Biochemist: The target is an N-acetyltransferase from Yersiniaceae.

Target sequence: MGRLFFGGSPLFTAPTAKPRDNPGRGTPQWAFTPRSQAMLRKMSEPEFAPWAQLFLADYAEDLRANYGFDALRAQAEAQQALQAVLPHGVETERQVLLVIESRHEVVGYLWYQRNEANAFIMDFLVLPPFRGAGHGRRALAELEAALAGEGIHELRLRVAADNPRARQLYEACDFQVTGYNMNKRF

Starting minibinder sequence: MDELEKLLSGVSNENKKMRAKMMYQAFLKIYEMVMEDAKEKGLDEEEVREMFRKQAEVFLKQLEAFLNSN

Backbone model:
């Protein structure tokens, strides 16, 4: 998979429309997979702020490109959104920040929100030097297995309209389009 | 520019150096976008520069902590 990040303001267009959360769900079980086989680990505290900078740049650009925000608004909105969703960084409840590793190297990042009956991918990035080698697909498979072990069998995401490549990759991983969010400026 | 190179000089992990460079470039991309917008709108460019200078100081400390971690 190429660059696979959430793109677009899922936090604000998908909403507060999240149904009631079930706080009883624990950490995915991938943490017990032997290290030589596992791709996913929790993000450490020192990794958070530098990772957040990657996310903010991509999110602000998505707001500009797909929602028509100017740069000042895009930057401010992205910063405010991240602060609202991750007020405690890597320790924020129901927000799972993961690092994707392969052969002792970091190859990407995966952030999901854990809801009562599903998980929502907030951001998913394979770093440019590691694209095209199946890391994203394998990371998704590992996440799905861990969520299934916790009784979660639905994984949701949003793909930006100007990113048909990401849409095709997710469809190849058996994601189904459930609708379109639209806006109009006047 | 030179500040990032100083932070990287003691780091042997090539993957970590590559990630730090990407993260710093992401910070600069936001600054460039905001500065271009400020210039187009005739806003106070010096105020934008000062805001980002302060933000850069904080971010470089965060990068240093990242680079010094396991």
């Amino acid at each position: 998979m190429g660059r696979l990040f959430f793109g677009g303001s899922p936090l604000f267009t998908a909403p507060t429309a999240k149904p009631r959360d079930n706080p009883g769900r624990g950490t995915p079980q991938w943490a017990f997979t032997p290290r030589s086989q596992a791709m996913l680990r929790k993000m450490s505290e020192p990794e958070f702020a530098p990772w957040a900078q990657l996310f903010l740049a991509d999110y602000a650009e998505d707001l500009r490109a797909n929602y028509g925000f100017d740069a000042l608004r895009a930057q401010a909105e992205a910063q405010q959104a991240l602060q609202a969703v991750l007020p405690h960084g890597v320790e924020t409840e129901r927000q799972v920040l993961l690092v994707i590793e392969s052969r002792h190297e970091v190859v990407g990042y995966l952030w999901y929100q854990r809801n009562e009956a599903n998980a929502f991918i907030m951001d998913f990035l394979v770093l440019p030097p590691f694209r095209g080698a199946g890391h994203g697909r394998r990371a998704l498979a590992e996440l799905e297995a861990a969520l299934a072990g916790e009784g979660i069998h639905e994984l949701r995401l949003r793909v930006a309209a100007d990113n048909p490549r990401a849409r095709q990759l997710y469809e190849a991983c058996d994601f189904q389009v459930t609708g379109y969010n639209m806006n109009k400026r006047f | 520019m030179d500040e990032l190179e100083k932070l990287l000089s003691g780091v042997s992990n090539e993957n970590k150096k590559m990630r730090a460079k990407m993260m710093y470039q992401a910070f600069l991309k936001i600054y460039e976008m905001v500065m271009e917008d400020a210039k187009e709108k005739g806003l106070d460019e010096e105020e934008v520069r000062e805001m980002f200078r302060k933000q850069a100081e904080v971010f470089l400390k965060q990068l240093e902590a990242f680079l010094n971690s396991n």

Structural biologist: Every structure and every effect on binding discussed here is computed rather than measured.

Biochemist: Is the binder's F27L variant expected to bind less well than the starting design?

Structural biologist: No, comparable binding is predicted. F27, in the binder's second helix, rests against target Q53, and leucine does the same, so the aromatic ring seems dispensable. The starting design remains the running best.

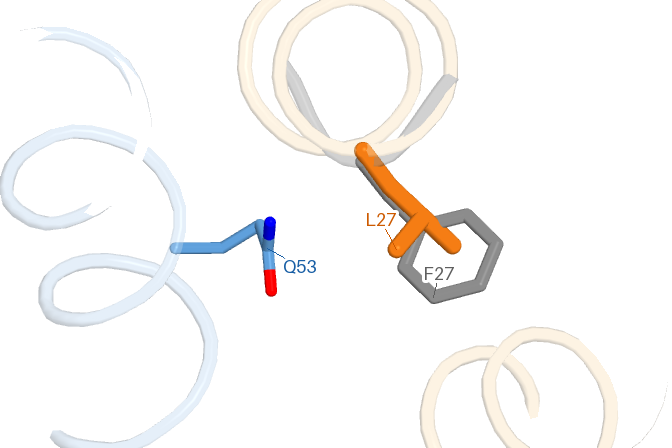
Binder mutation F27L beside target Q53, with the old side chain gray, the new one orange and target residues blue. Each close-up shows one of several predicted models, with close polar atoms joined by dashes; only those that persist from model to model count as bonds in the text.

Biochemist: Would you keep or drop the variant with R19Y and L43I?

Structural biologist: Drop it; predicted binding suffers badly. In helix 2, R19 forms a salt bridge with target E47. Tyrosine still touches target V106 and L127 but cannot pair charges. It hydrogen-bonds to the V106 backbone, while binder N15 loses its own bond there. Loop position 43 makes no lasting target contact either way, so I suspect R19Y, though this trial cannot separate them.

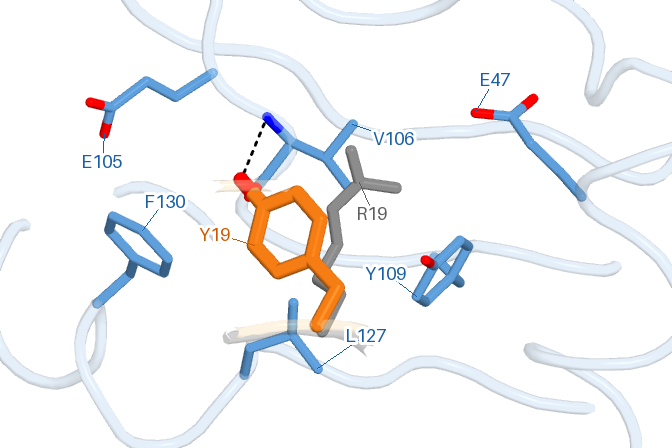
R19Y near target E47, V106 and L127.

Biochemist: How does R19K with L63I compare with the running best?

Structural biologist: It falls far short in predicted affinity. Lysine keeps the positive charge but is shorter than arginine, and isoleucine branches close to the backbone where L63, in helix 3, lies against target P50. The variant has no reliable placement on the target, so I cannot describe new contacts or apportion blame.

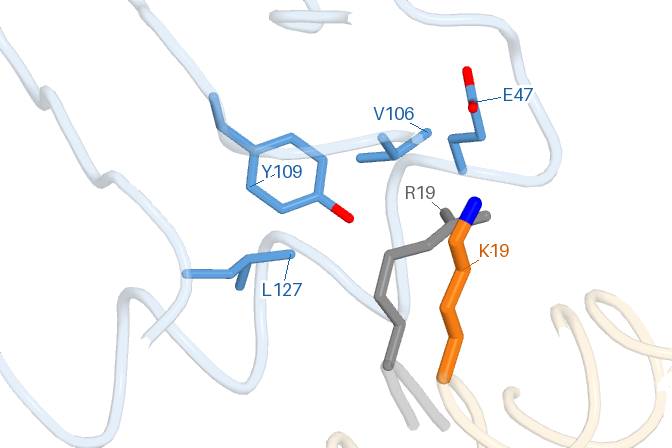
R19K with target E47, V106, Y109 and L127.

Biochemist: Is R19Y alone a favourable change?

Structural biologist: No, it is predicted to be strongly unfavourable, even without L43I. Again the salt bridge to target E47 disappears, and tyrosine bonds to the target V106 backbone as binder N15 lets go. Binder M22 and M33 also leave target P128 and A71, respectively. The new hydrogen bond seems a poor exchange for the charge pair.

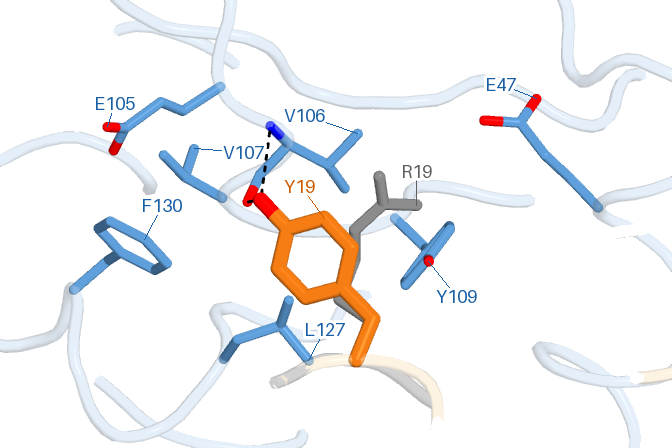
R19Y among target E47, E105, V106 and L127.

Biochemist: Does the I30L variant lose or gain predicted affinity?

Structural biologist: Neither, in the prediction. I30, in helix 2, sits against target L56, A57 and Q75. Leucine holds the latter two, while binder A26 slips off target Q53. A similarly sized hydrophobic side chain apparently serves as well, and I30 stays.

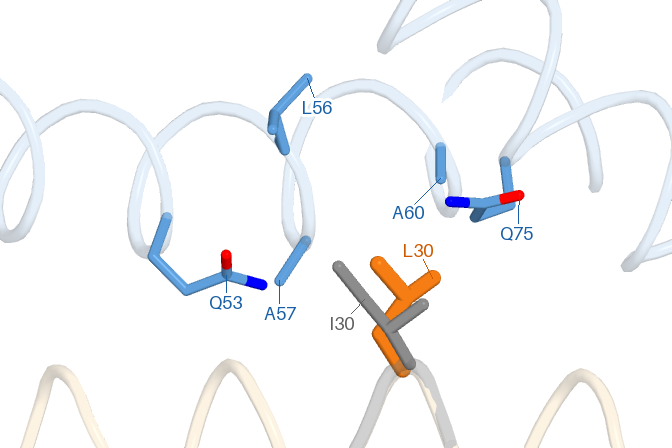
I30L facing target L56, A57 and Q75.

Biochemist: Is the K41Y variant expected to bind less well than the running best?

Structural biologist: Yes, weaker binding is predicted. Binder K41, far along helix 2, makes a salt bridge with D70 in a target loop. Tyrosine finds no stable contact, and binder M33 loses target A71. Lysine may also help offset the nearby like charges of binder D37 and target D70, which a neutral ring cannot do.

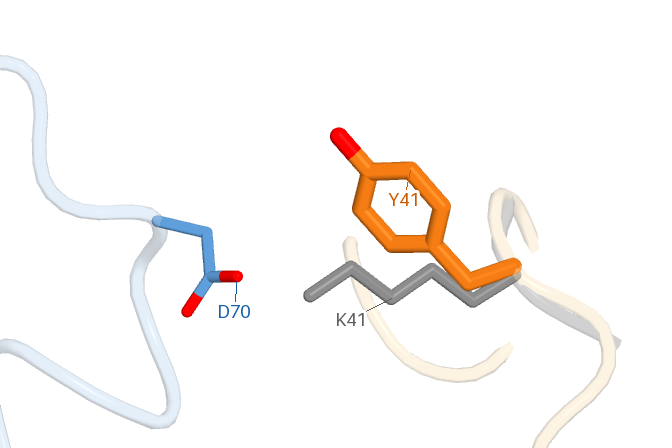
K41Y beside target D70.

Biochemist: Would you keep or drop N15Q together with Y31W?

Structural biologist: Keep it; predicted binding improves, making this the running best. Both positions are in helix 2. Q15 preserves asparagine's contacts with target E105 and V106, including the backbone hydrogen bond. Y31 had no consistent contact, whereas the larger tryptophan reaches target Q75.

Elsewhere, binder R19 lies against target E47 and gains a hydrogen bond to Y109 while leaving L127. Binder M23 trades target L54 for A49, and binder M33 loses target A71. The added tryptophan contact is a plausible contributor, but neither mutation is isolated.

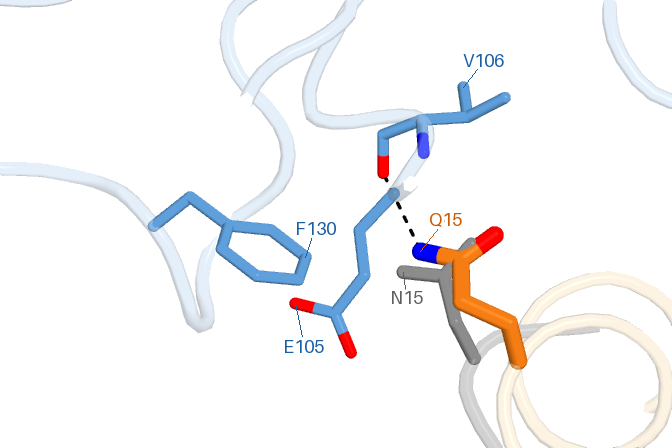
N15Q next to target E105, V106 and F130.

Biochemist: How does R19H compare with this running best?

Structural biologist: Its predicted affinity is far lower. Arginine pairs with target E47 and bonds to Y109, despite the like charge of target R41 nearby. Histidine, shorter and mostly neutral, only touches target V106 and L127. As with tyrosine, nonpolar contact there seems unable to replace arginine's polar interactions.

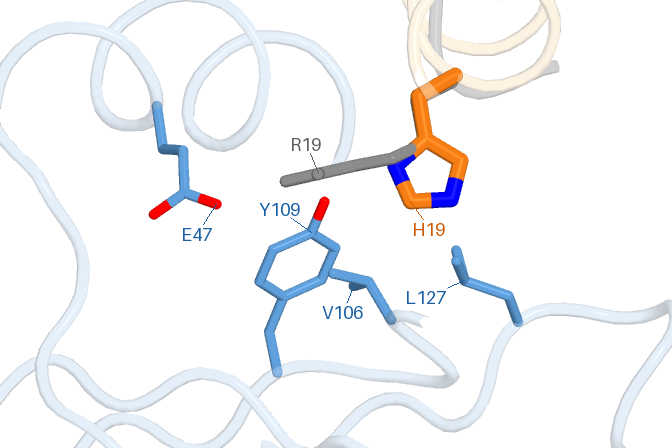
R19H amid target E47, V106, Y109 and L127.

Biochemist: Is M23A favourable for binding?

Structural biologist: Yes, it is predicted to be, and it joins N15Q and Y31W in the running best. M23, in helix 2, touches target A49, P50 and Q53; alanine keeps only P50. But helix 3 gains: binder Q55 hydrogen-bonds to target Q75, binder F59 meets target A49, and binder L63 meets target P50. Although binder A26 and M33 lose some contact, I infer that removing bulk lets the neighbouring helix settle against the target.

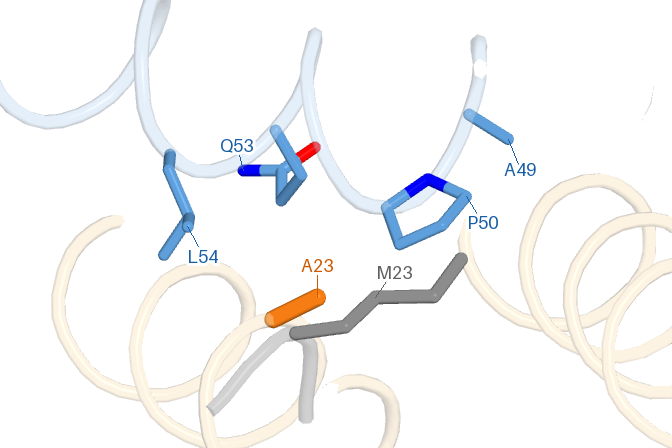
M23A by target A49, P50, Q53 and L54.

Biochemist: Does A26M with L63K lose or gain predicted affinity?

Structural biologist: It is predicted to lose a great deal. Binder A26, in helix 2, only grazes target Q53, L54 and A57, while binder L63 covers target P50. Methionine might crowd the interface, and lysine would bring a charge to a nonpolar contact. With no dependable bound arrangement, both explanations remain guesses.

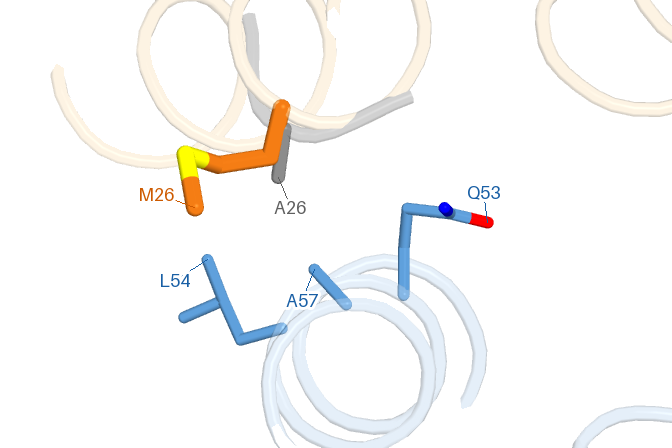
A26M near target Q53, L54 and A57, with the variant superimposed on the earlier design's pose.

Biochemist: Would one expect A23F with Q55L to bind less well than the running best?

Structural biologist: Yes, it is expected to bind more weakly. Phenylalanine extends beyond alanine's contact with target P50 to reach L54 and Y109, but binder R19 loses its salt bridge to target E47 and its bond to Y109. Meanwhile, leucine cannot make binder Q55's hydrogen bonds to target Q75 and Q79. Either mutation could be responsible; the added nonpolar contact apparently does not repay the polar losses.

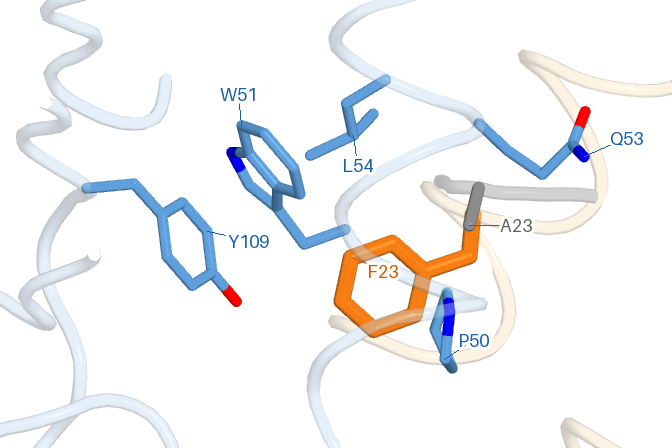
A23F against target P50, L54 and Y109.

Biochemist: Would you keep or drop Q15N with F59L?

Structural biologist: Either way; predicted binding hardly shifts, so the running best stands. The restored asparagine bonds to the target V106 backbone but loses E105. In helix 3, leucine keeps F59's contact with target Q53 but not A49. Binder M18 picks up target P129, while binder M22 trades it for L54. Either amide appears workable at position 15.

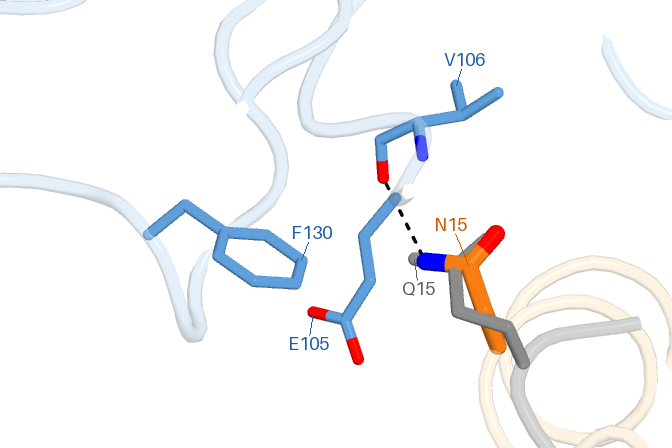
Q15N alongside target E105, V106 and F130.

Biochemist: How does A23E with I30W compare with the running best?

Structural biologist: It falls far behind in the prediction. Glutamate puts a charge where alanine meets target P50, and tryptophan adds much bulk where isoleucine meets target A57 and Q75. Either could disrupt the fit, but no trustworthy complex emerges to show which.

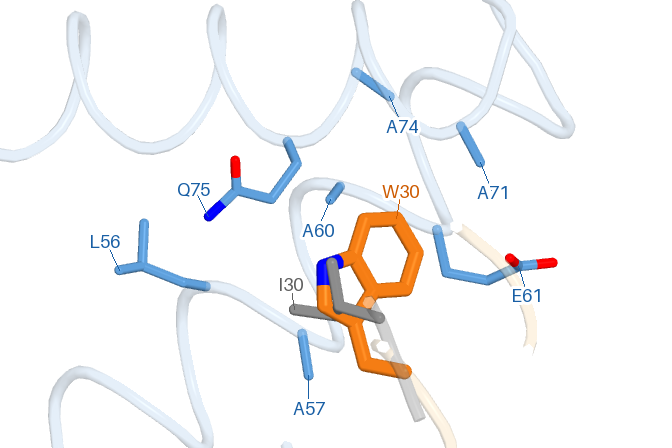
I30W with target L56, A57, A71 and Q75.

Biochemist: Is V58E a favourable change?

Structural biologist: It is predicted to be neutral and is not carried forward. Neither valine nor glutamate at this helix 3 position engages the target steadily, which probably explains why the charge is tolerated. Binder M33 gains contact with target R64, to no evident benefit.

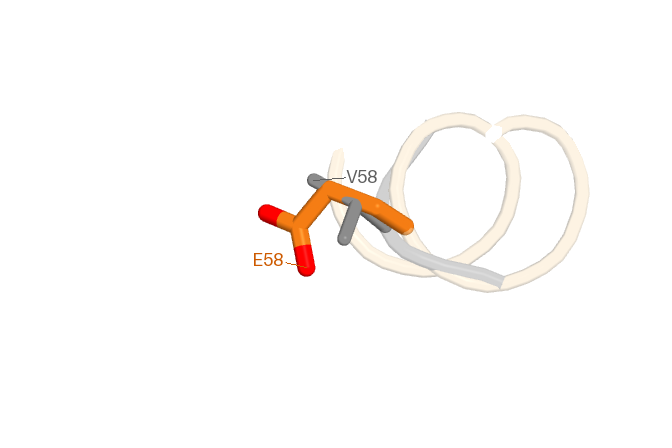
V58E, with no target residue close enough to be drawn.

Biochemist: Does M33I lose or gain predicted affinity?

Structural biologist: Neither is expected. M33, in helix 2, merely brushes target R64 and A71. Isoleucine lies more firmly against R64, but that contact seems to count for little, and methionine stays.

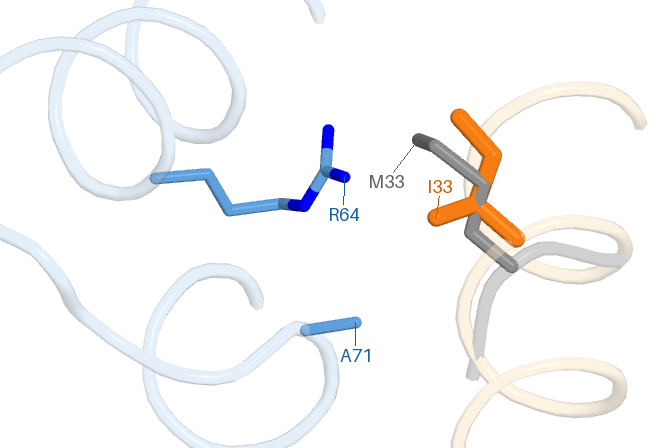
M33I near target R64 and A71.

Biochemist: Is F27Y with V34I expected to bind less well than the running best?

Structural biologist: No, similar binding is predicted. Tyrosine keeps phenylalanine's contact with target Q53. Further along helix 2, isoleucine retains valine's contacts with target A71 and L72 and adds Q75. However, binder W31 leaves Q75, and binder Q55 loses its hydrogen bonds to target Q75 and Q79. Gains and losses may cancel, and the running best is unchanged.

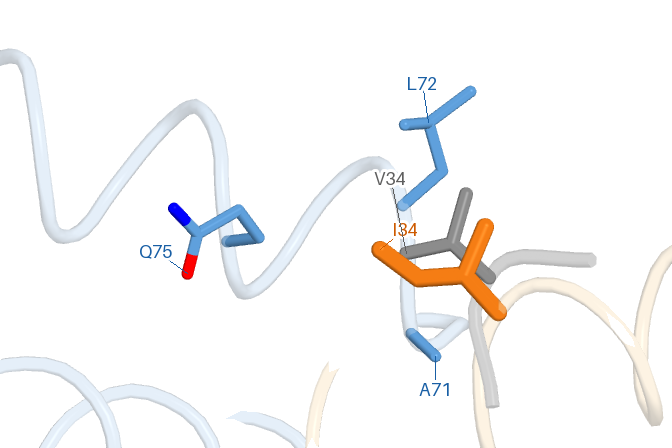
V34I facing target A71, L72 and Q75.

Biochemist: Would you keep or drop M33P?

Structural biologist: Either way; computed binding is about the same, so it is not adopted. Proline contacts target R64, which methionine only skims, and binder A26 and I30 gain target Q53 and L56, respectively. Binder M22 loses target P128. Binder K41's salt bridge to target D70 goes, but so does the close like-charge pairing of binder D37 with D70, perhaps compensating. Proline usually strains a helix, and the contacts do not really explain this tolerance.

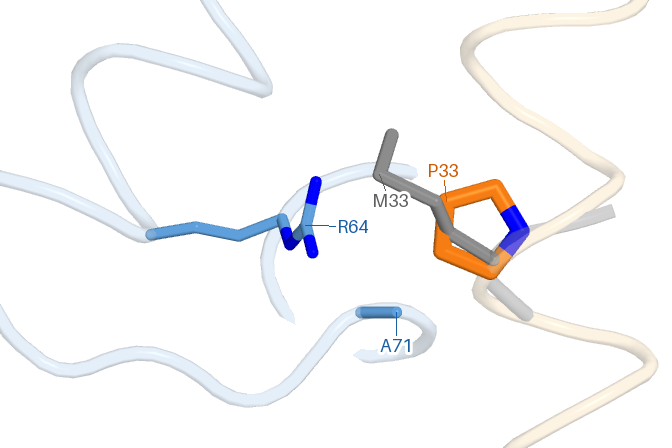
M33P beside target R64 and A71.

Biochemist: Which design is best overall?

Structural biologist: The one carrying N15Q, M23A and Y31W. It is predicted to bind better than the starting design, with a confidently modelled interface.

Final sequence: MDELEKLLSGVSNEQKKMRAKMAYQAFLKIWEMVMEDAKEKGLDEEEVREMFRKQAEVFLKQLEAFLNSN

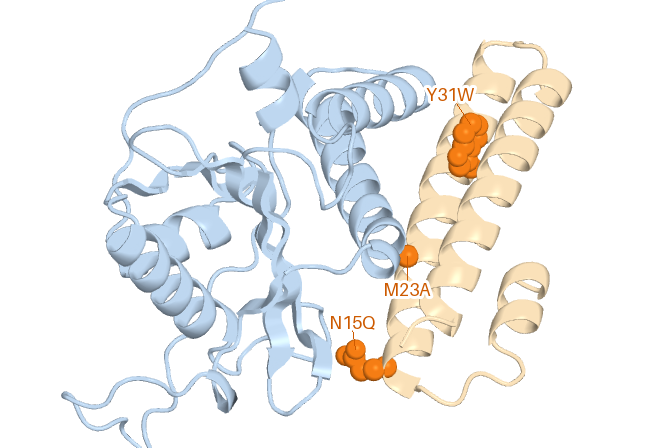
The whole final complex, with the target pale blue, the binder pale orange and side chains that differ from the start as orange spheres.

Biochemist: What does this target want from a binder?

Structural biologist: The predictions favour an interface carried by helices 2 and 3. Arginine at binder position 19, reaching target E47 and Y109, has the clearest support. They also favour lysine at 41 opposite target D70, an amide at 15 for the target V106 backbone, and a small alanine at 23 against target P50.

Between the polar contacts, they favour medium hydrophobic side chains at binder positions 30 and 34, facing target A57, A71, L72 and Q75. Binder W31 and Q55 by target Q75, and binder L63 on target P50, belong to the best design, though none is tested alone. Binder positions 27, 33 and 58 tolerate the substitutions tried.

The predictions argue against trading binder R19 or K41 for a ring. Less certainly, since the evidence comes from paired mutations, they discourage added bulk at 23, 26 and 30, and charge at 23 or 63, where the binder meets target P50.